# Fitting a Helical Minibinder to Chryseobacterium LptC

A binder at this site on LptC, the LPS export ABC transporter periplasmic protein of Chryseobacterium, faced mixed chemistry: nonpolar side chains lay among acidic and basic ones across strands, loops and a helix. Covering such a surface means displacing water without leaving buried polar groups unpaired.

Target sequence: MVTQKTVIGFLIYLSFFSMFSCQSAELEHVRSKLLKKIQGFETANFPLLYFDRLYILEGTYITKGKFNIVPPKLEMHRGSDLKKHEDYIIFNSNGTVEKLYAENEKTAEQLLGKDTSGSNAVLYMKGGRFFIDAIQAFKMGGGFGTYRQEIKFENNKLFIQNGANCSVYLPVVKP

Starting binder, 64 residues: SKQEIIKILKGQIRDKRGMLGYAKLMLKHDLSKGDRKDYEELKAEFESTIEYLQKELKRVEAAQ

In silico complex, binder last:
């Protein structure tokens, strides 16, 4: 027996199935647009930032709407909910940005250039402010777009704000 | 490519789990009513987003 609910359920199923192939094409389009932002990239425009050097996530906090760099007292280790992994970020001299998830610094260094996190992020400056744009999957409707994170530097710390969330990174000190 | 989509979804899930972990940690502290409400709302938002992303990841993986 074919009912209105059965037909509607079938059409919803077909719509979900057919939308998968469009996601791949949209991702490549968005990636291409992101890479244009780092044409002519020069590390000299970012004198307070280390390039080709790991930063480790110290912690995160919630900013209630304004980007502030008054860090809370951080008591959470990033890895408490993610088992034995720490979060690392590295800024490449060509303007790309890699996120790395690894047990320690040594393991993180072994992942460099392998695109293990799929971050697809780029660093740029606009209007005297510093940004990281990255690819995200949209919560509704599927597909991919970009989001912008503003970054600031204070006391050798890197602050990255994404919406209400601010992440604090420290440069990894060589032994 | 399909593998790149999987990497992006996994990365977002990991990021939101970290944010969820921070919100949960803050809620263990003695917070003002306003701050508690803010972190409760963010916790719920992160949980909803993780659930959505996990569904998308399973759909993409099943299409192998």
């Amino acid at each position: 027996m074919v009912t209105q609910k059965t037909v509607i359920g079938f059409l919803i199923y077909l719509s979900f199935f057919s939308m998968f192939s469009c996601q791949s094409a949209e991702l490549e389009h968005v990636r291409s647009k992101l890479l244009k932002k780092i044409q002519g990239f020069e590390t000299a425009n970012f004198p307070l930032l280390y390039f080709d050097r790991l930063y480790i996530l110290e912690g995160t906090y919630i900013t209630k709407g304004k980007f502030n760099i008054v860090p809370p007292k951080l008591e959470m280790h990033r890895g408490s909910d993610l088992k034995k992994h720490e979060d690392y970020i590295i800024f490449n001299s060509n303007g790309t940005v890699e996120k790395l998830y690894a047990e320690n610094e040594k393991t993180a260094e072994q992942l460099l250039g392998k695109d293990t996190s799929g971050s697809n992020a780029v660093l740029y400056m606009k209007g005297g402010r510093f940004f990281i744009d990255a690819i995200q999957a949209f919560k509704m409707g599927g597909g991919f777009g970009t989001y912008r994170q503003e970054i600031k530097f204070e006391n050798n710390k890197l602050f990255i704000q994404n919406g209400a969330n601010c992440s604090v990174y420290l440069p990894v000190v060589k032994p | 490519s399909k593998q790149e989509i999987i990497k992006i979804l996994k990365g977002q899930i990991r990021d939101k789990r970290g944010m969820l972990g921070y919100a949960k940690l803050m809620l263990k502290h003695d917070l003002s009513k306003g701050d508690r409400k803010d972190y409760e709302e963010l916790k719920a938002e992160f949980e909803s987003t993780i659930e959505y992303l996990q569904k998308e990841l399973k759909r993409v993986e099943a299409a192998q």

All structures and binding effects were predicted from modelled interfaces, not measured.

## Glu4Leu

In the binder's first helix, Glu4 formed a salt bridge with target Arg31 but lay near the like charges of target Glu28 and Asp115. The Glu4Leu variant's predicted interaction gained greatly in strength over the starting design, and the swap was kept.

Leu4 rested against target Leu27 and Ser117. Binder Ile5 also reached Leu27, while binder Lys7 engaged target Glu98 and the Gly118 backbone. Relief of repulsion and added packing probably outweighed the lost bridge.

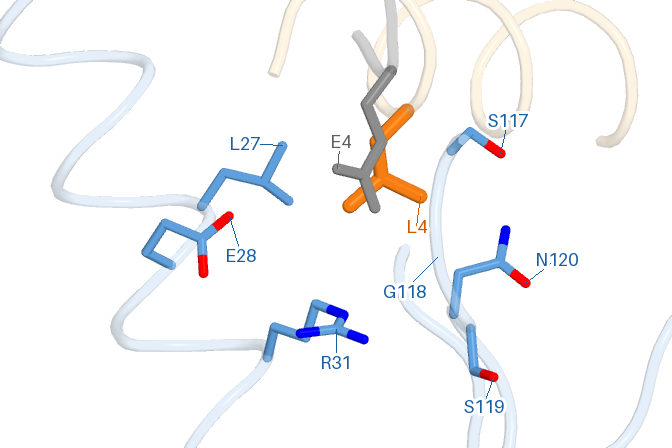
Glu4Leu beside target Leu27, Glu28, Arg31 and Ser117, with the old side chain gray, the new one orange and target residues blue. These views use one predicted model apiece and draw its polar contacts as dashes; some don't hold up in repeat predictions, and the text doesn't count them.

## Tyr52Ala

Tyr52, in the binder's second helix, lay against target Lys139 and hydrogen-bonded to its backbone and that of Phe138. Once Tyr52Ala was introduced, the candidate was predicted to bind neither more tightly nor more weakly than the best design so far, so tyrosine stayed.

Alanine still touched Lys139, and binder Leu9 met target Ala137, although binder Ser48 lost its bond to Lys139. The missing hydrogen bonds may have offered little advantage over bonds to water.

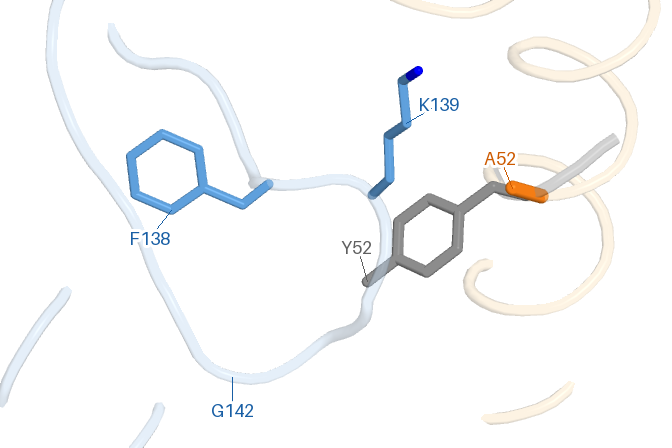
Tyr52Ala near target Phe138, Lys139 and Gly142.

## Arg14Val

The binder's first-helix Arg14 paired with target Asp81 and Asp87, leaned on Tyr101 and hydrogen-bonded to the His85 backbone. Arg14Val amounted to a large downgrade in predicted binding and was dropped.

Valine touched target Asp87 and Tyr101, but the salt bridges and hydrogen bond disappeared. This acidic patch apparently favored a long, positive side chain.

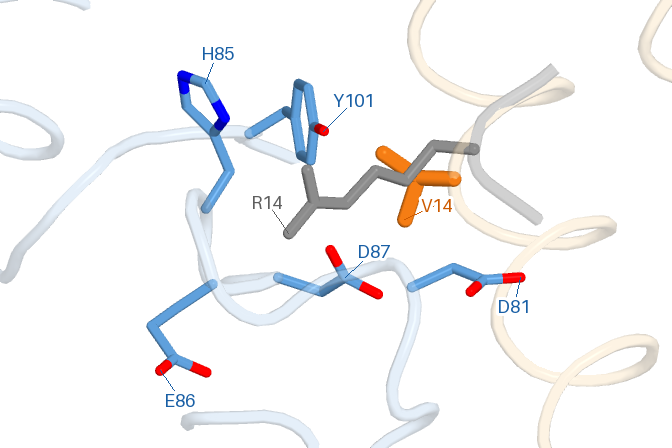
Arg14Val among target Asp81, His85, Asp87 and Tyr101.

## His29Gln

His29, in the loop between the binder's helices, contacted target Leu74. When His29Gln entered the best design so far, predicted binding was essentially unchanged, and histidine remained.

Glutamine found no lasting partner, while binder Leu25 replaced binder Tyr22 against target His77. The loop contact seemed dispensable.

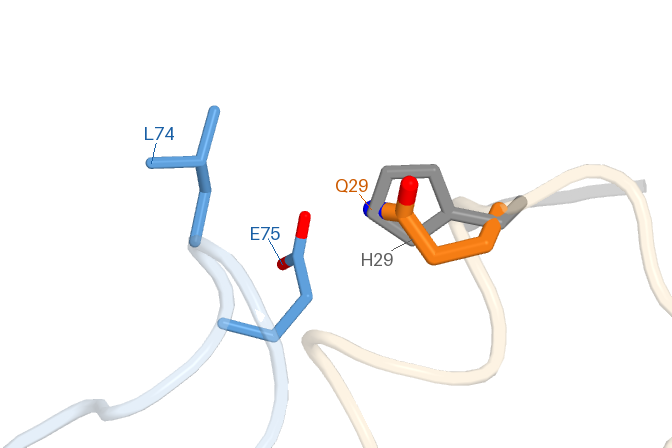
His29Gln beside target Leu74 and Glu75.

## Tyr22Gln

Binder Tyr22 extended from the first helix onto target Tyr61, Ile62, Pro72 and His77. The Tyr22Gln variant's modelled interaction roughly kept the strength of the best design so far, and the swap was set aside.

Glutamine preserved the Tyr61 and Ile62 contacts and hydrogen-bonded to the target's Glu75 backbone, perhaps compensating for the missing ring.

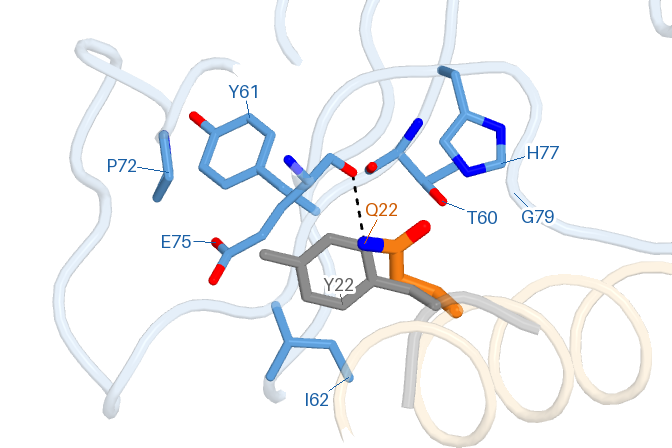
Tyr22Gln with target Tyr61, Ile62, Pro72, Glu75 and His77.

## Arg17Ile

Arg17, on the binder's first helix, had no persistent target partner in the best design so far. With Arg17Ile in place, computed binding became neither tighter nor weaker, so arginine stayed.

Isoleucine only grazed target Asp81, suggesting a peripheral position.

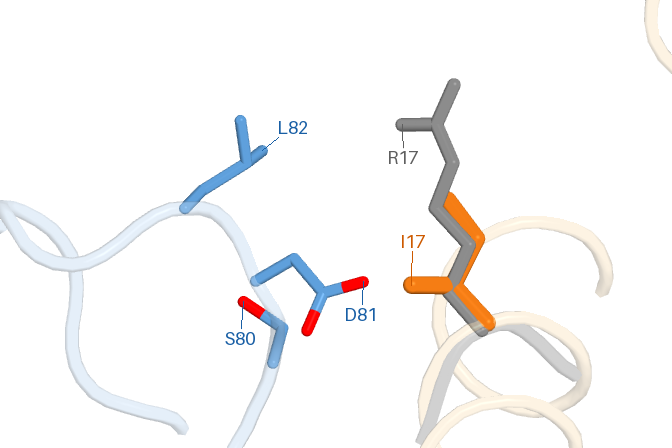
Arg17Ile near target Ser80, Asp81 and Leu82.

## Ser48Thr

The binder's second-helix Ser48 hydrogen-bonded to target Lys139. Ser48Thr was a neutral swap for predicted binding and was not retained.

Threonine scarcely reached the lysine, so the original bond probably contributed little.

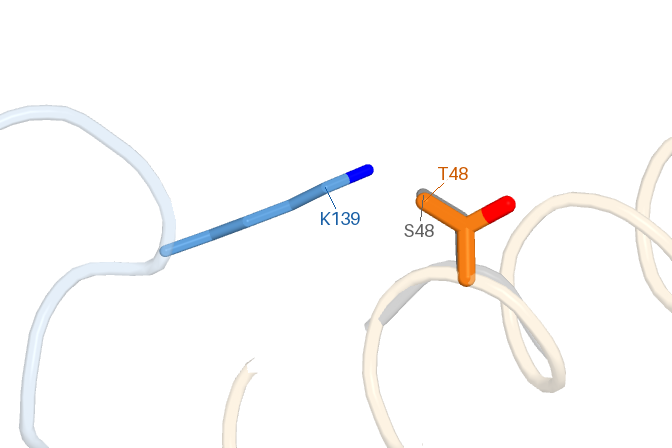
Ser48Thr beside target Lys139.

## Leu4Ser

Binder Leu4 lay against target Leu27 and Ser117. When Leu4Ser was introduced, predicted binding weakened relative to the best design so far, and leucine was retained.

Serine hydrogen-bonded to target Arg31 and the Ser117 backbone, but both it and binder Ile5 lacked the packing against Leu27. Since serine also avoided glutamate's charge, leucine's advantage likely involved nonpolar contact as well as relief of repulsion.

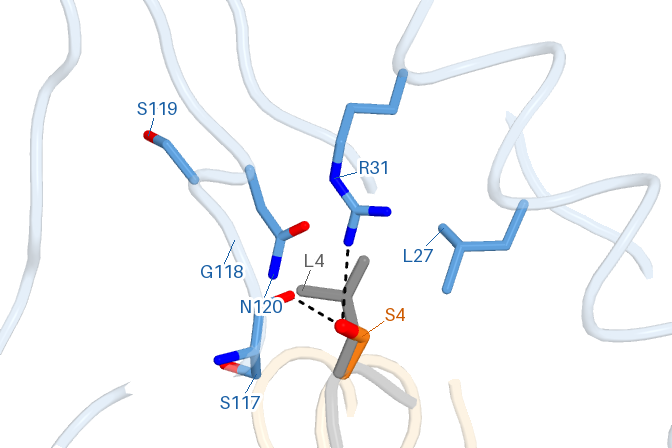
Leu4Ser among target Leu27, Arg31 and Ser117.

## Ile8Arg

Ile8, in the binder's first helix, nestled among target Leu27, Asn120, Ile135 and Gln136. The Ile8Arg variant's predicted interaction lost much strength against the best design so far, and the swap was rejected.

The candidate could not be placed reliably on the target, leaving its contacts unknown. Plausibly, this uncharged niche could not accommodate arginine's length and charge.

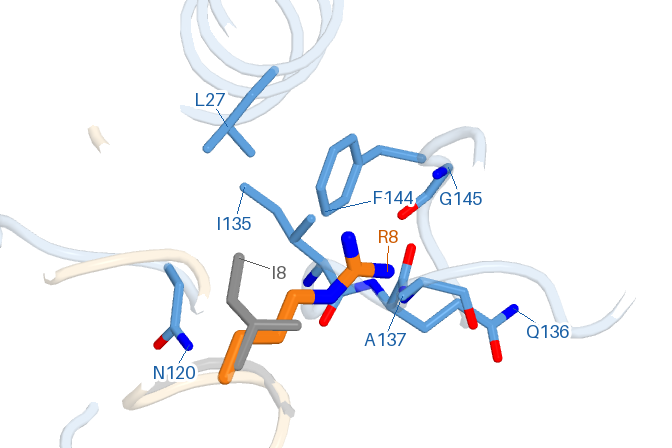
Ile8Arg laid onto the earlier design's pose, with target Leu27, Asn120, Ile135 and Gln136.

## Lys7Ala

From the first helix, binder Lys7 formed salt bridges with target Glu98 and Asp115 and a hydrogen bond to the Gly118 backbone. Once Lys7Ala was introduced, the candidate became a weaker binder in the prediction and was discarded.

Alanine touched target Thr116 but replaced none of those bonds, and binder Leu4 and Arg14 also lost contacts. Removing the acids' positive partner was the likely cost.

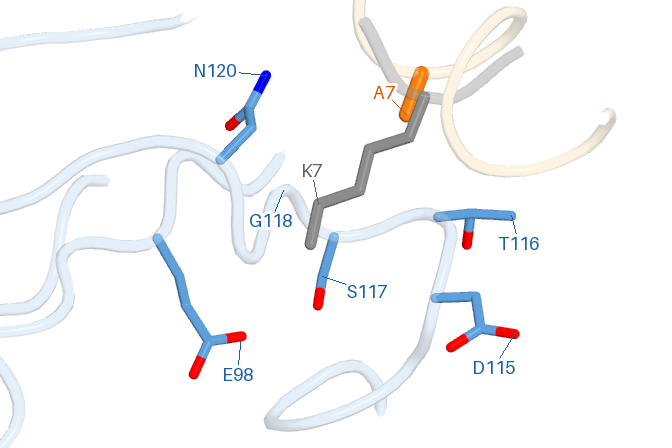
Lys7Ala near target Glu98, Asp115, Thr116 and Gly118.

## Tyr52Phe

Binder Tyr52 contacted target Lys139 and hydrogen-bonded to the backbone there and at Phe138. Tyr52Phe, which removed the hydroxyl, proved neutral for modelled binding and was not adopted.

Phenylalanine rested against both residues without hydrogen bonds. Together with the alanine candidate, it suggested that neither hydroxyl nor ring was essential.

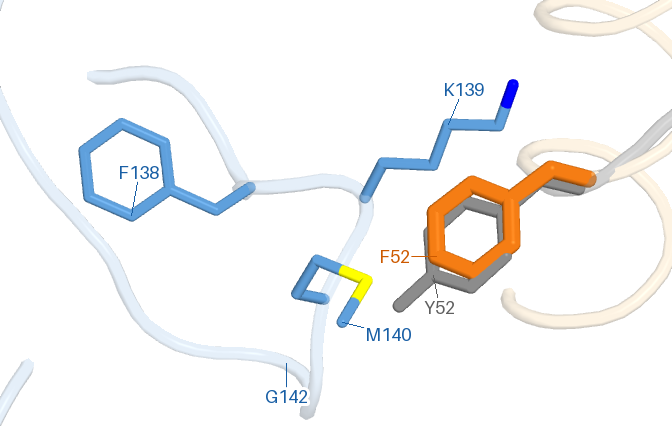
Tyr52Phe beside target Phe138, Lys139 and Met140.

## Met19Phe

The binder's first-helix Met19 touched Asn165 on a target strand. When Met19Phe entered the best design so far, predicted binding improved, and the swap was carried forward with Glu4Leu.

The ring spread across target Thr60, Ile62, Asn165 and Cys166, while binder Ile8 gained contact with target Phe144. A broad, rigid side chain probably covered these strands better than flexible methionine.

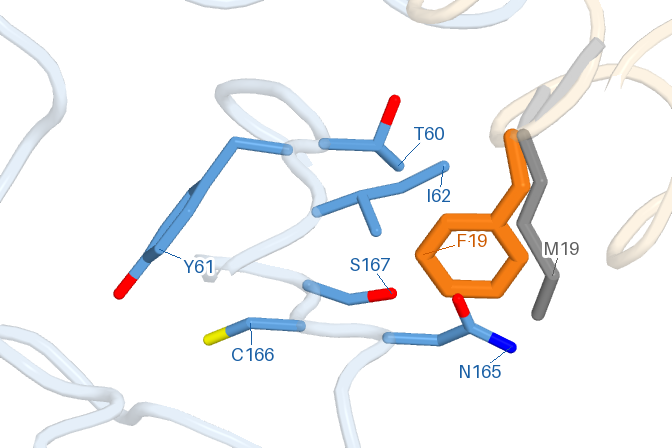
Met19Phe with target Thr60, Ile62, Asn165 and Cys166.

## Gly18Leu

Gly18, in the binder's first helix, hydrogen-bonded through its backbone to target Thr60. The Gly18Leu variant's computed interaction gained strength over the best design so far, and this swap was also kept.

Leucine preserved that bond and settled against target Leu57 and Thr60. Binder Phe19 reached target Tyr61, and binder Met26 and His29 met target Lys73. Leucine probably filled vacant space and may also have steadied the helix.

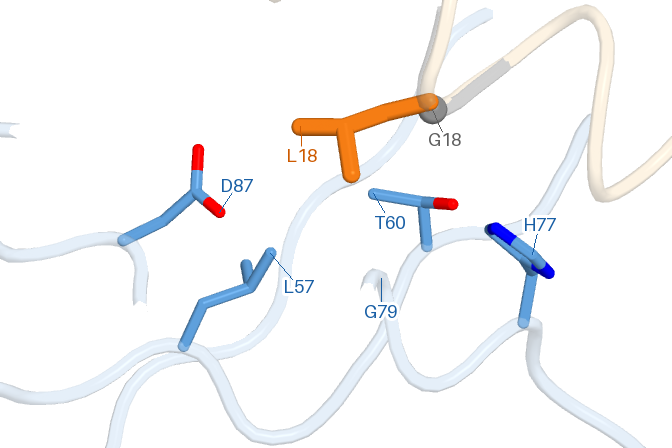
Gly18Leu near target Leu57, Thr60 and His77.

## His29Phe

Binder His29 now lay against target Lys73 and Glu75, hydrogen-bonding to the latter. With His29Phe, the candidate was expected to be neither a tighter nor a weaker binder, so histidine stayed.

Phenylalanine kept both contacts without the bond. As with glutamine, the result suggested a tolerant loop position.

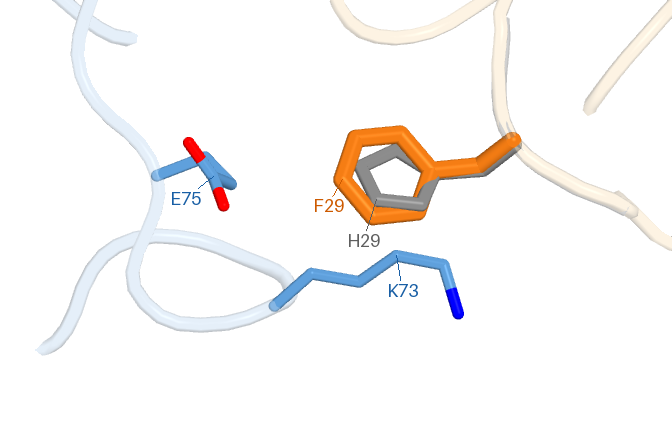
His29Phe beside target Lys73 and Glu75.

## Ile5Phe

The binder's first-helix Ile5 touched target Gln23, Leu27 and Phe144. Ile5Phe counted as neutral for predicted binding and was left out.

Only the Phe144 contact persisted. Contact between the aromatic rings may have offset the losses.

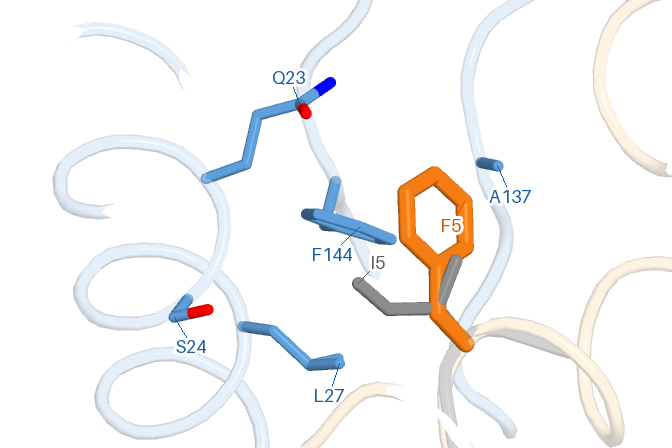
Ile5Phe among target Gln23, Leu27 and Phe144.

## Asp38Ser

In the best design so far, Asp38 on the binder's second helix merely brushed target Lys64. When Asp38Ser was introduced, modelled binding was left essentially unchanged, and aspartate remained.

Serine made no sustained target contact, and there had apparently been little to lose.

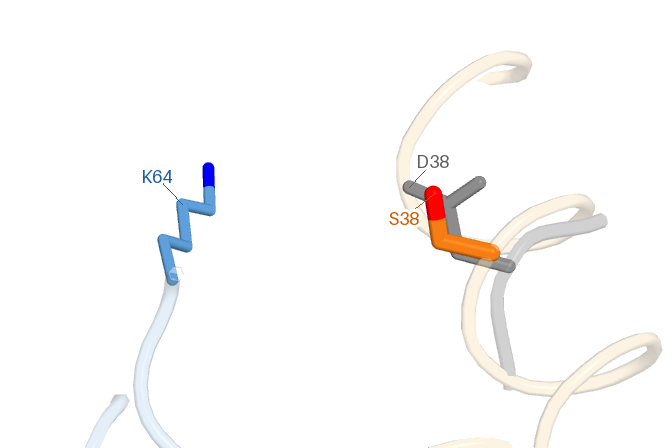
Asp38Ser near target Lys64.

## Glu4Leu/Gly18Leu/Met19Phe

The best design overall combined these three swaps. Its interface was modelled with confidence, and its predicted binding was far better than the starting design's.

Final sequence: SKQLIIKILKGQIRDKRLFLGYAKLMLKHDLSKGDRKDYEELKAEFESTIEYLQKELKRVEAAQ

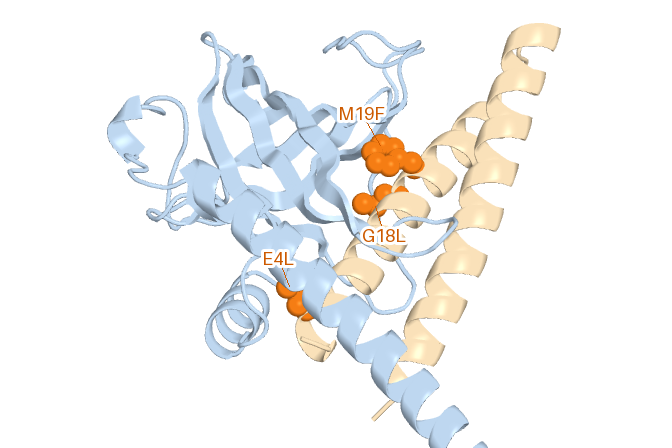
The whole final complex, with the target pale blue, the binder pale orange and the Glu4Leu/Gly18Leu/Met19Phe side chains as orange spheres.

## What the predictions favored

Every swap that shifted predicted binding lay on the binder's first helix. The predictions favored nonpolar side chains matched to the local surface: leucine at binder position 4 against target Leu27, isoleucine at 8 beside target Leu27 and Ile135, leucine at 18 against target Leu57, and phenylalanine at 19 across the target's strands. They also favored long, positive side chains facing acids, with binder Lys7 at target Glu98 and Asp115, and binder Arg14 at target Asp87.

Binder positions 5, 17, 22, 29, 38, 48 and 52 tolerated the individual swaps tried, without clear gain. The choices to avoid, according to the predictions, were an acidic or small polar residue at 4, arginine at 8, and short, uncharged replacements for Lys7 or Arg14.